The target was a reductase from Lentilactobacillus senioris.

Target sequence: MLYQYRKDYEKVTMGLLSLIDSLDNMDLVEQQLNWYVENDDHHLWLYRDPNNNWTGLVGTEERQGQLLIHQIICTPGEHKQNTYNQMLNELNEAYPKLKIVASLANRRICLEWENQLRE

Starting binder, a nanobody numbered sequentially along its chain: QVQLQESGGGLVQAGGSLRLSCAGSGRTSSIDTVAWFRQAPGKEREFVSSIKLDDGSTVYRDSVKGRFTIARDNAANAVYLQMNSLKPEDTAVYYCAAEDFREFKEYWGQGTQVTVSS

Modelled complex:
Amino acid sequence: MLYQYRKDYEKVTMGLLSLIDSLDNMDLVEQQLNWYVENDDHHLWLYRDPNNNWTGLVGTEERQGQLLIHQIICTPGEHKQNTYNQMLNELNEAYPKLKIVASLANRRICLEWENQLRE
Amino acid sequence: QVQLQESGGGLVQAGGSLRLSCAGSGRTSSIDTVAWFRQAPGKEREFVSSIKLDDGSTVYRDSVKGRFTIARDNAANAVYLQMNSLKPEDTAVYYCAAEDFREFKEYWGQGTQVTVSS
């Protein structure tokens, strides 16, 4: 289940962001968190699995009828695309008037999600 | 700021090959993904291929898979699109795009024309 970022989630959020390879030090992780927090059109969501573990994160930006997926990550494991699909399904339900759009970096993940929606 | 310049376009007969280059200048250190798009007259711009610079993973549009290859050249600070077995339907302006990981800004080149004749 997705939960909107709150200040009391900061430590777990920075832990999840640190899984992103390009954010290879804590200054970059902190700058990324601030990018989401400092603009109302930017959104950060944490995913809690059925065992109540924080296992995923998705970062988005609202642009002119679109919800752009800038970051989508989950903890290491098998079948990561199932977790990505659950997060994207919940976003799609939460923003029924916005079209989910892949960033260049997340095109494969979002394409696989779109394909599973077809049947 | 990042500036992108495509090169390598031109006129080629069907079945031929071209190699496009996307050269980056400026502050390219935060670029983590480079992609090629194309646009034929009267059509929407469409994705062709992308490469992640951190791990080298690639994505291809189904219609070009097996014919086109995207690769990076770190020595030249460039990304290439090798296009083989070209078809008239590949005729388009080809655009290079880059995305940074800090602020998610997208940078676009001006495009290079590819024309495939019968």

All structures and binding outcomes described here were predicted by computation, and none came from an assay.

## Design 1: p.Thr33Arg

The mutation p.Thr33Arg, in the binder's CDR1, was predicted to make it far less sticky toward the target than the starting design. Thr33 had rested against Leu104 and Ala105, which lay in a target loop. With arginine in its place, the binder could not be positioned reliably, so no new contacts could be assigned. Leucine and alanine have nonpolar side chains that cannot compensate a charge, and bringing a guanidinium group against them was probably costly. The starting design remained the current lead.

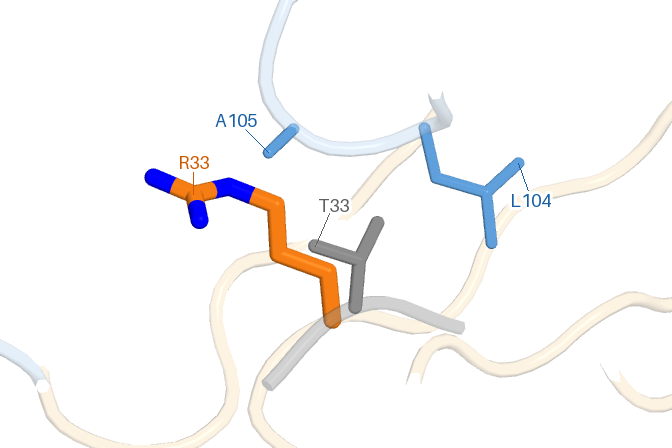
The p.Thr33Arg site beside target Leu104 and Ala105, with the old side chain in gray, the new one in orange and target residues in blue. In every panel, a dashed line is a polar contact in that particular model; the text follows the consensus of the predictions, so the two can differ.

## Design 2: p.Phe104Tyr

After p.Phe104Tyr in CDR3, the modelled binder held the target far more loosely than the current lead did. The binder's Phe104 had nestled among target Gln32 and Trp35, on a helix, and His70 and Gln71, on a strand. The tyrosine variant gave no dependable binding arrangement. Tyrosine adds only a hydroxyl to the ring, but that group needs both space and a hydrogen-bond partner, and this site may have lacked one or the other. Phenylalanine was retained.

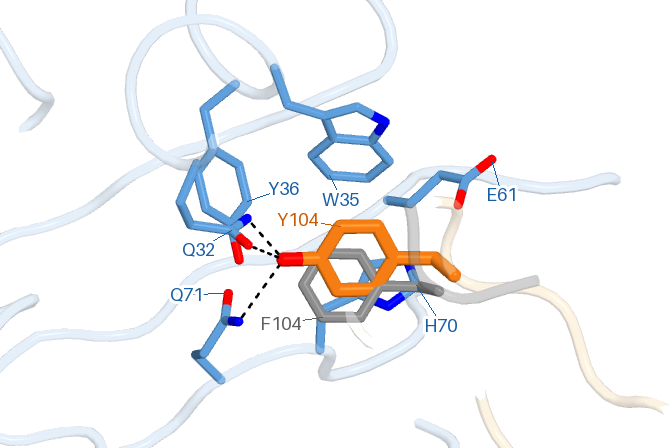
The p.Phe104Tyr site with target Gln32, Trp35, Tyr36, Glu61, His70 and Gln71.

## Design 3: p.Val59Gly

With p.Val59Gly in CDR2, the binder was expected to bind more loosely than the current lead. Val59 had leaned on Arg108 in a target helix, whereas glycine, having no side chain, only grazed it. Elsewhere, binder Asp32 gained a hydrogen bond to target Ser22, and binder Phe47 and Ala97 met target Leu111 and Leu104, respectively. Binder Glu99, however, lost its hydrogen bonds to the backbone of target Leu104 and Ala105. The losses apparently outweighed the gains, and the mutation was dropped.

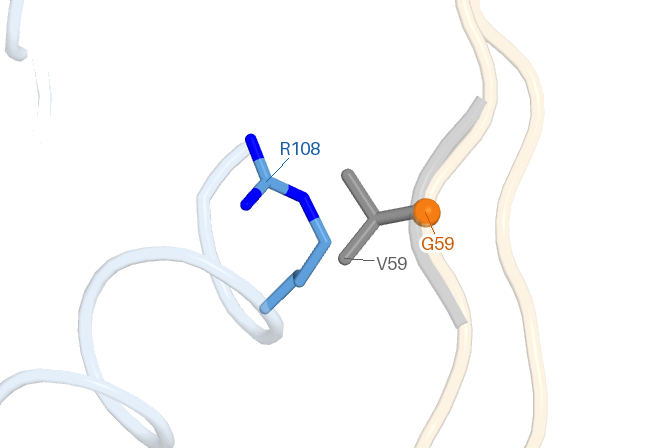
The p.Val59Gly site beside target Arg108, with the old binder superimposed on the new pose.

## Design 4: p.Val59Glu

For the binder carrying p.Val59Glu, the computed association with the target was favored over that of the current lead. Glutamate preserved the packing that valine had made against target Arg108 and added a salt bridge to the neighboring Arg107. Its methylene groups offered a surface for packing, while its carboxylate complemented a positively charged stretch of helix. Together with the glycine result, this suggested that position 59 benefited from a side chain that reached the arginines, especially an acidic one. This design became the current lead, and Glu59 was carried forward.

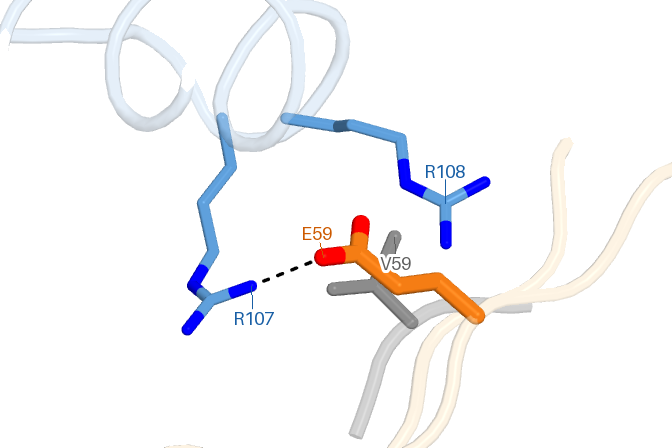
The p.Val59Glu site with target Arg107 and Arg108.

## Design 5: p.Glu106Asp

When p.Glu106Asp was introduced into CDR3, the predicted verdict for binding was impairment relative to the current lead. The binder's Glu106 had only brushed target Leu104, and aspartate, with the same charge but one methylene fewer, made no consistent contact with the target. Reduced reach may have mattered, although so faint a contact did not fully explain the decline. Glu106 stayed.

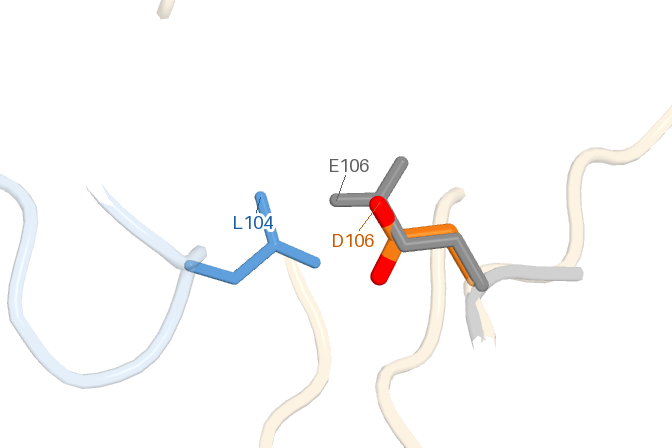
The p.Glu106Asp site near target Leu104.

## Design 6: p.Lys52Arg

The p.Lys52Arg variant, altered in CDR2, was predicted to bind about as well as the current lead. Lys52 had lain against target Ala105 and donated a hydrogen bond to its backbone. Arginine kept the positive charge but hardly reached that residue. Since these contacts faded at no evident cost, they were probably not essential to the interface. With nothing gained, the current lead was unchanged.

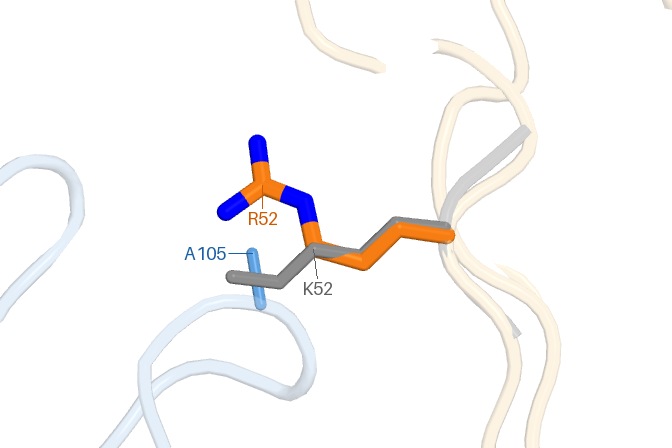
The p.Lys52Arg site beside target Ala105.

## Design 7: p.Ala98Ile

In the model, p.Ala98Ile in CDR3 rendered the binder far less sticky than the current lead. Alanine and isoleucine alike made only glancing contact with target Leu104, so the larger side chain bought no useful packing. Meanwhile, binder Glu99 lost its hydrogen bond to the backbone of target Ala105, and binder Arg102 lost one to target Gln31. A bulky, branched residue near the base of CDR3 may have displaced the loop that presented these side chains. Ala98 was kept.

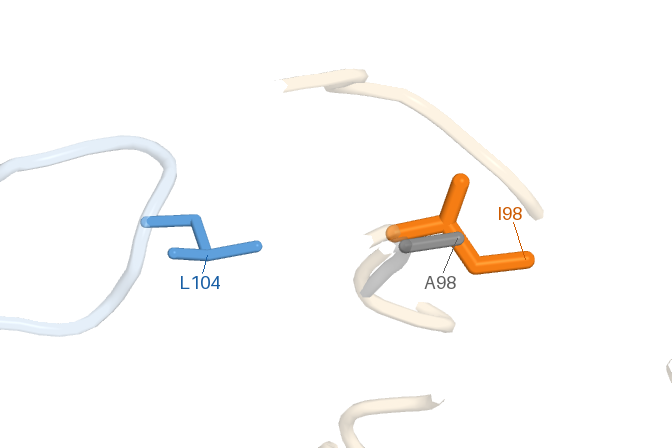
The p.Ala98Ile site near target Leu104.

## Design 8: p.Arg102Glu

After p.Arg102Glu in CDR3, the binder's predicted hold on the target was much looser than that of the current lead. Arg102 had formed a hydrogen bond with target Gln31, while its backbone bonded to target Gln32. No trustworthy complex emerged for the glutamate variant. The mutation reversed the charge and replaced a long hydrogen-bond donor with a shorter acceptor. It also added acid to a loop already rich in it, and any of these changes could have unsettled CDR3. The mutation was discarded.

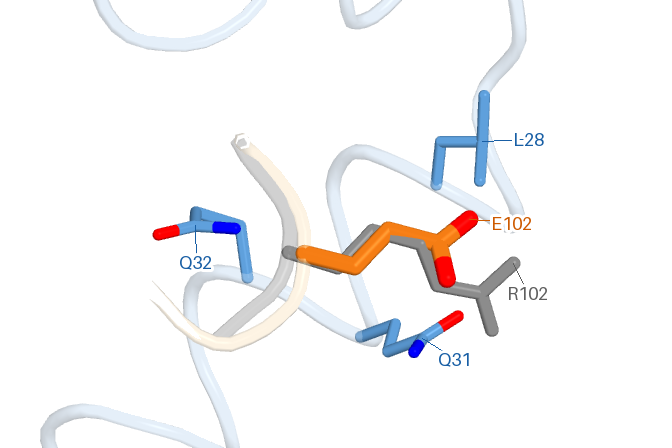
The p.Arg102Glu site with target Leu28, Gln31 and Gln32.

## Design 9: p.Arg102Asn

With p.Arg102Asn, the binder was computed to bind more loosely than the current lead. The hydrogen bonds that Arg102 had made with target Gln31 and Gln32 gave way to marginal contacts with those residues and Trp35. Asparagine can donate hydrogen bonds, but it is short and uncharged. The penalty was milder than with glutamate, consistent with a position that valued arginine's reach or positive charge and tolerated a negative charge least. Arg102 remained.

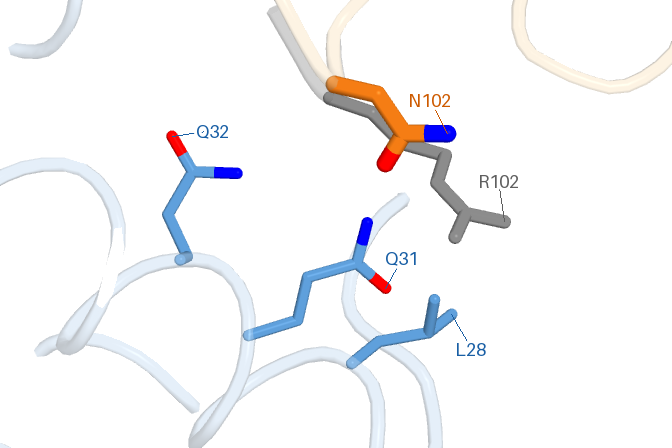
The p.Arg102Asn site with target Leu28, Gln31 and Gln32.

## Design 10: p.Glu99Arg

For the binder carrying p.Glu99Arg in CDR3, predicted association was strongly disfavored relative to the current lead. Glu99 had fitted against target Ser103 and Leu104 and formed hydrogen bonds with the backbone of Leu104 and Ala105. The arginine variant had no well-defined position on the target. A carboxylate is well suited to accepting hydrogen bonds from exposed backbone amides, whereas arginine's side chain is a donor and could not have filled that role. Glu99 was retained.

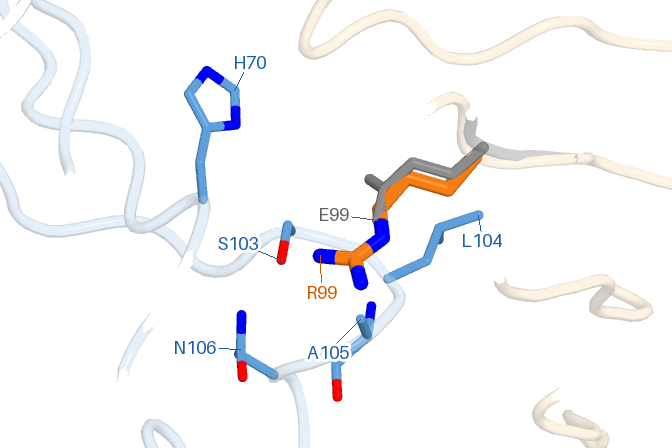
The p.Glu99Arg variant overlaid on the earlier design's pose, with target His70, Ser103, Leu104, Ala105 and Asn106.

## Design 11: p.Phe101Leu

Once p.Phe101Leu was introduced into CDR3, the computed verdict was weaker binding than for the current lead. Phe101 had sat against Ser22 and Leu23 in a target loop, whereas leucine merely skimmed target Ile20, Ser22, Gln32 and Gln71. Binder Arg102 gained packing with target Leu28 but lost its hydrogen bond to Gln31. Even relief of a like-charge approach between binder Asp55 and target Asp21 did not compensate. Leucine remained hydrophobic but probably lacked the broad, flat face that had fitted here, and it was not adopted.

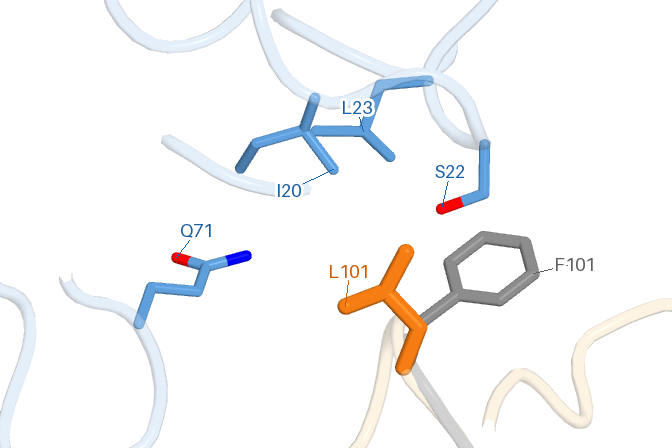
The p.Phe101Leu site with target Ile20, Ser22, Leu23 and Gln71.

## Design 12: p.Phe104Ile

The p.Phe104Ile variant was expected to bind far worse than the current lead. Isoleucine still contacted target Trp35 and His70, but it gave up the packing that phenylalanine had also made with Gln32 and Gln71. A branched aliphatic side chain probably could not span the site as a flat ring did. Taken with tyrosine, this result suggested a closely fitted position where neither hydrophobicity nor aromaticity alone sufficed. The binder kept Phe104.

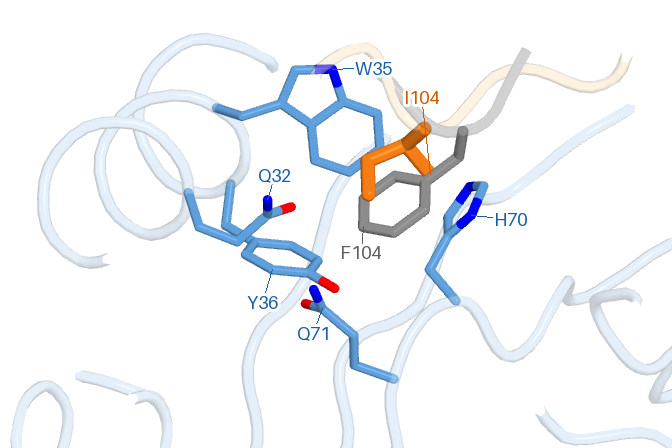
The p.Phe104Ile site with target Gln32, Trp35, Tyr36, His70 and Gln71.

## Design 13: p.Phe101Trp

The mutation p.Phe101Trp left the modelled binder less sticky than the current lead. Tryptophan maintained phenylalanine's contacts with target Ser22 and Leu23 and extended to Leu28, so the contacts alone did not account for the result. The larger indole may have fitted only with some strain. Since the smaller leucine had also fared worse, phenylalanine appeared to be the best match in size and shape among those tried, and it stayed.

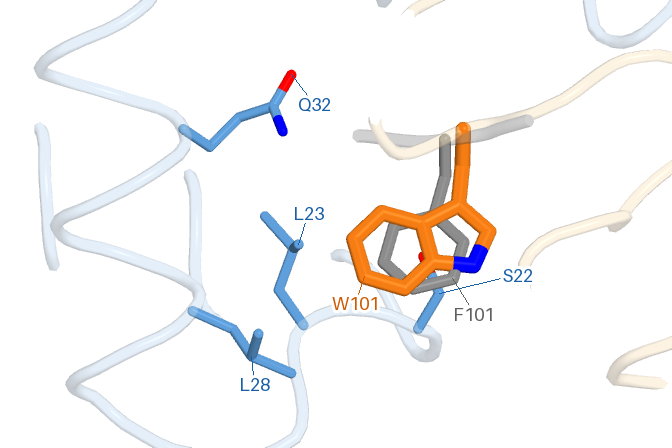
The p.Phe101Trp site with target Ser22, Leu23, Leu28 and Gln32.

## Design 14: p.Ala35Leu

After p.Ala35Leu in CDR1, the binder was predicted to grip the target more loosely than the current lead. Ala35 had scarcely met target Leu104 in that lead, and leucine made fuller contact. Binder Glu106 also gained packing with Leu104, and binder Asp32 gained packing and a hydrogen bond with target Ser22. In exchange, binder Thr33 lost Leu104, and binder Lys52 lost its packing and hydrogen bond with target Ala105. The extra bulk may have nudged the target loop out of its seat. Ala35 was retained.

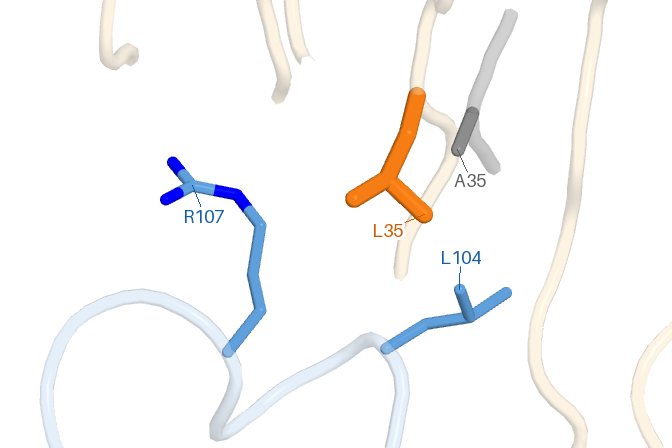
The p.Ala35Leu site with target Leu104 and Arg107.

## Design 15: p.Glu99Leu

With p.Glu99Leu, the binder's computed binding was far looser than that of the current lead. Glu99 had combined packing against target Ser103 and Leu104 with hydrogen bonds to the backbone of Leu104 and Ala105, and the leucine variant could not be placed with confidence. Leucine might have offered packing, but its side chain cannot form hydrogen bonds. Both leucine and arginine had removed the carboxylate, which pointed to that group as the likely anchor. The mutation was set aside.

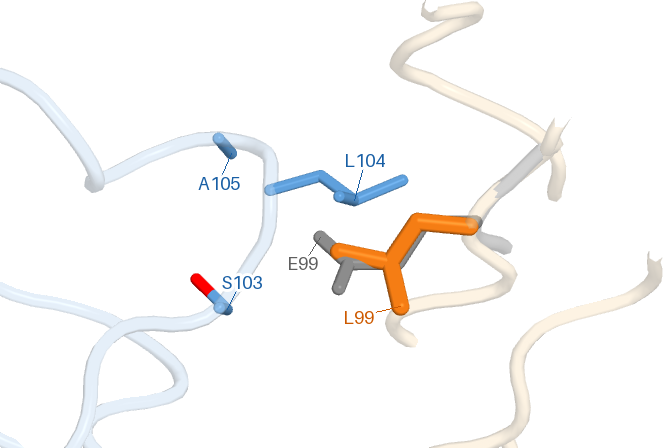
The p.Glu99Leu variant overlaid on the earlier design's pose, with target Ser103, Leu104 and Ala105.

## Design 16: p.Thr33Phe

For the binder carrying p.Thr33Phe, modelled association was favored over that of the current lead. Like threonine, phenylalanine lay against target Leu104 and Ala105, but it offered them a larger, wholly nonpolar side chain. Binder Asp32 gained packing and a hydrogen bond with target Ser22, and binder Glu106 settled against Leu104. Binder Lys52 lost its contacts with Ala105, and binder Glu99 its packing with target Ser103.

Much the same shifts had accompanied p.Ala35Leu, so the ring itself was the likelier source of the gain. Its acceptance also suggested that arginine's problem here had been charge more than size. This design, containing Phe33 and Glu59, became the current lead.

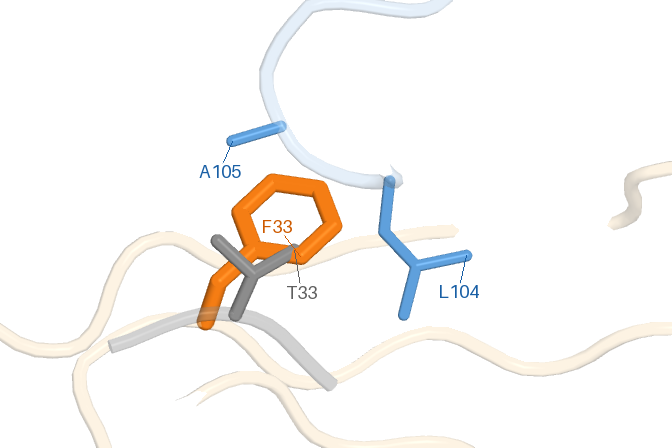
The p.Thr33Phe site with target Leu104 and Ala105.

## Design 17: p.Asp100Ser

When p.Asp100Ser was introduced into CDR3, the predicted verdict was improvement over the current lead. Neither aspartate nor serine made lasting contact with the target, so the effect was presumably indirect. Binder Ala97 gained packing with target Leu104, binder Glu99 formed a hydrogen bond with target Ser103, and binder Phe101 shifted from target Ser22 to Ile20. Binder Asp32 lost its packing with Ser22, and the like-charge approach of binder Asp55 to target Asp21 disappeared. Removing a charge beside Glu99 may have let CDR3 settle more favorably. Ser100 was carried forward.

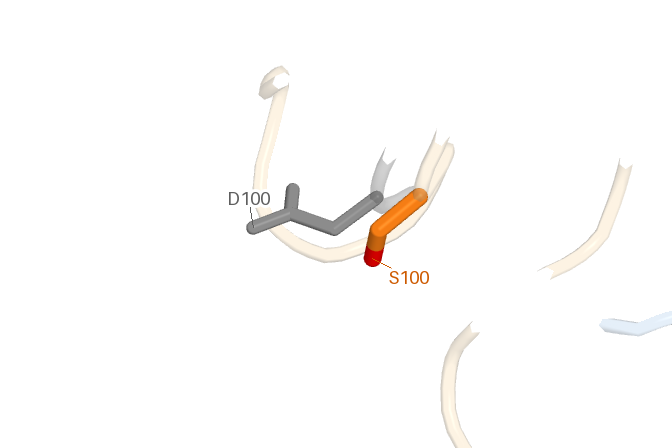
The p.Asp100Ser site, with no target residue close enough to be drawn.

## What the predictions favored

The best design overall combined p.Thr33Phe, p.Val59Glu and p.Asp100Ser. It was predicted to bind far better than the starting design, and its interface was modelled with confidence.

Final sequence: QVQLQESGGGLVQAGGSLRLSCAGSGRTSSIDFVAWFRQAPGKEREFVSSIKLDDGSTEYRDSVKGRFTIARDNAANAVYLQMNSLKPEDTAVYYCAAESFREFKEYWGQGTQVTVSS

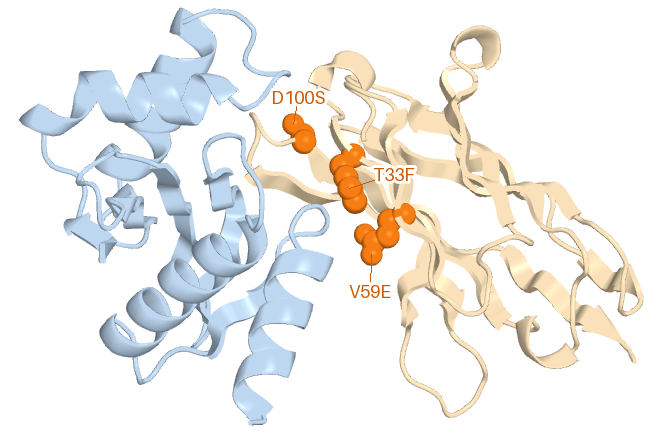
The whole final complex, with the target in pale blue, the binder in pale orange and the side chains changed by p.Thr33Phe, p.Val59Glu and p.Asp100Ser as orange spheres.

The predictions favored a binder that surrounded the target loop from Ser103 to Ala105. Target Leu104 was met by binder Phe33, Phe37, Ala97 and Glu106, while the carboxylate of Glu99 engaged the loop's backbone and Ser103. On the adjoining target helix, Arg107 and Arg108 were best served by an acidic residue at binder position 59, with framework Phe37 and Phe47 also lying against Arg107.

The rest of the modelled interface depended largely on CDR3. Phenylalanine was preferred at binder position 104, against target Gln32, Trp35, Tyr36 and His70, and at position 101, against target Ile20 and Ala105. Arginine was preferred at position 102, where it finally bonded to the backbone of target Ser22 while its own backbone bonded to Gln32. Serine was favored over aspartate at position 100. Binder Asp54 remained close to the similarly charged target Asp21, a possible liability that was never tested.

The predictions argued against a positive charge at binder position 33, added bulk at 35 or 98, and shorter side chains at 59, 102 or 106. They also disfavored losing the carboxylate at 99 or exchanging the phenylalanine at 101 or 104, even for a close chemical relative.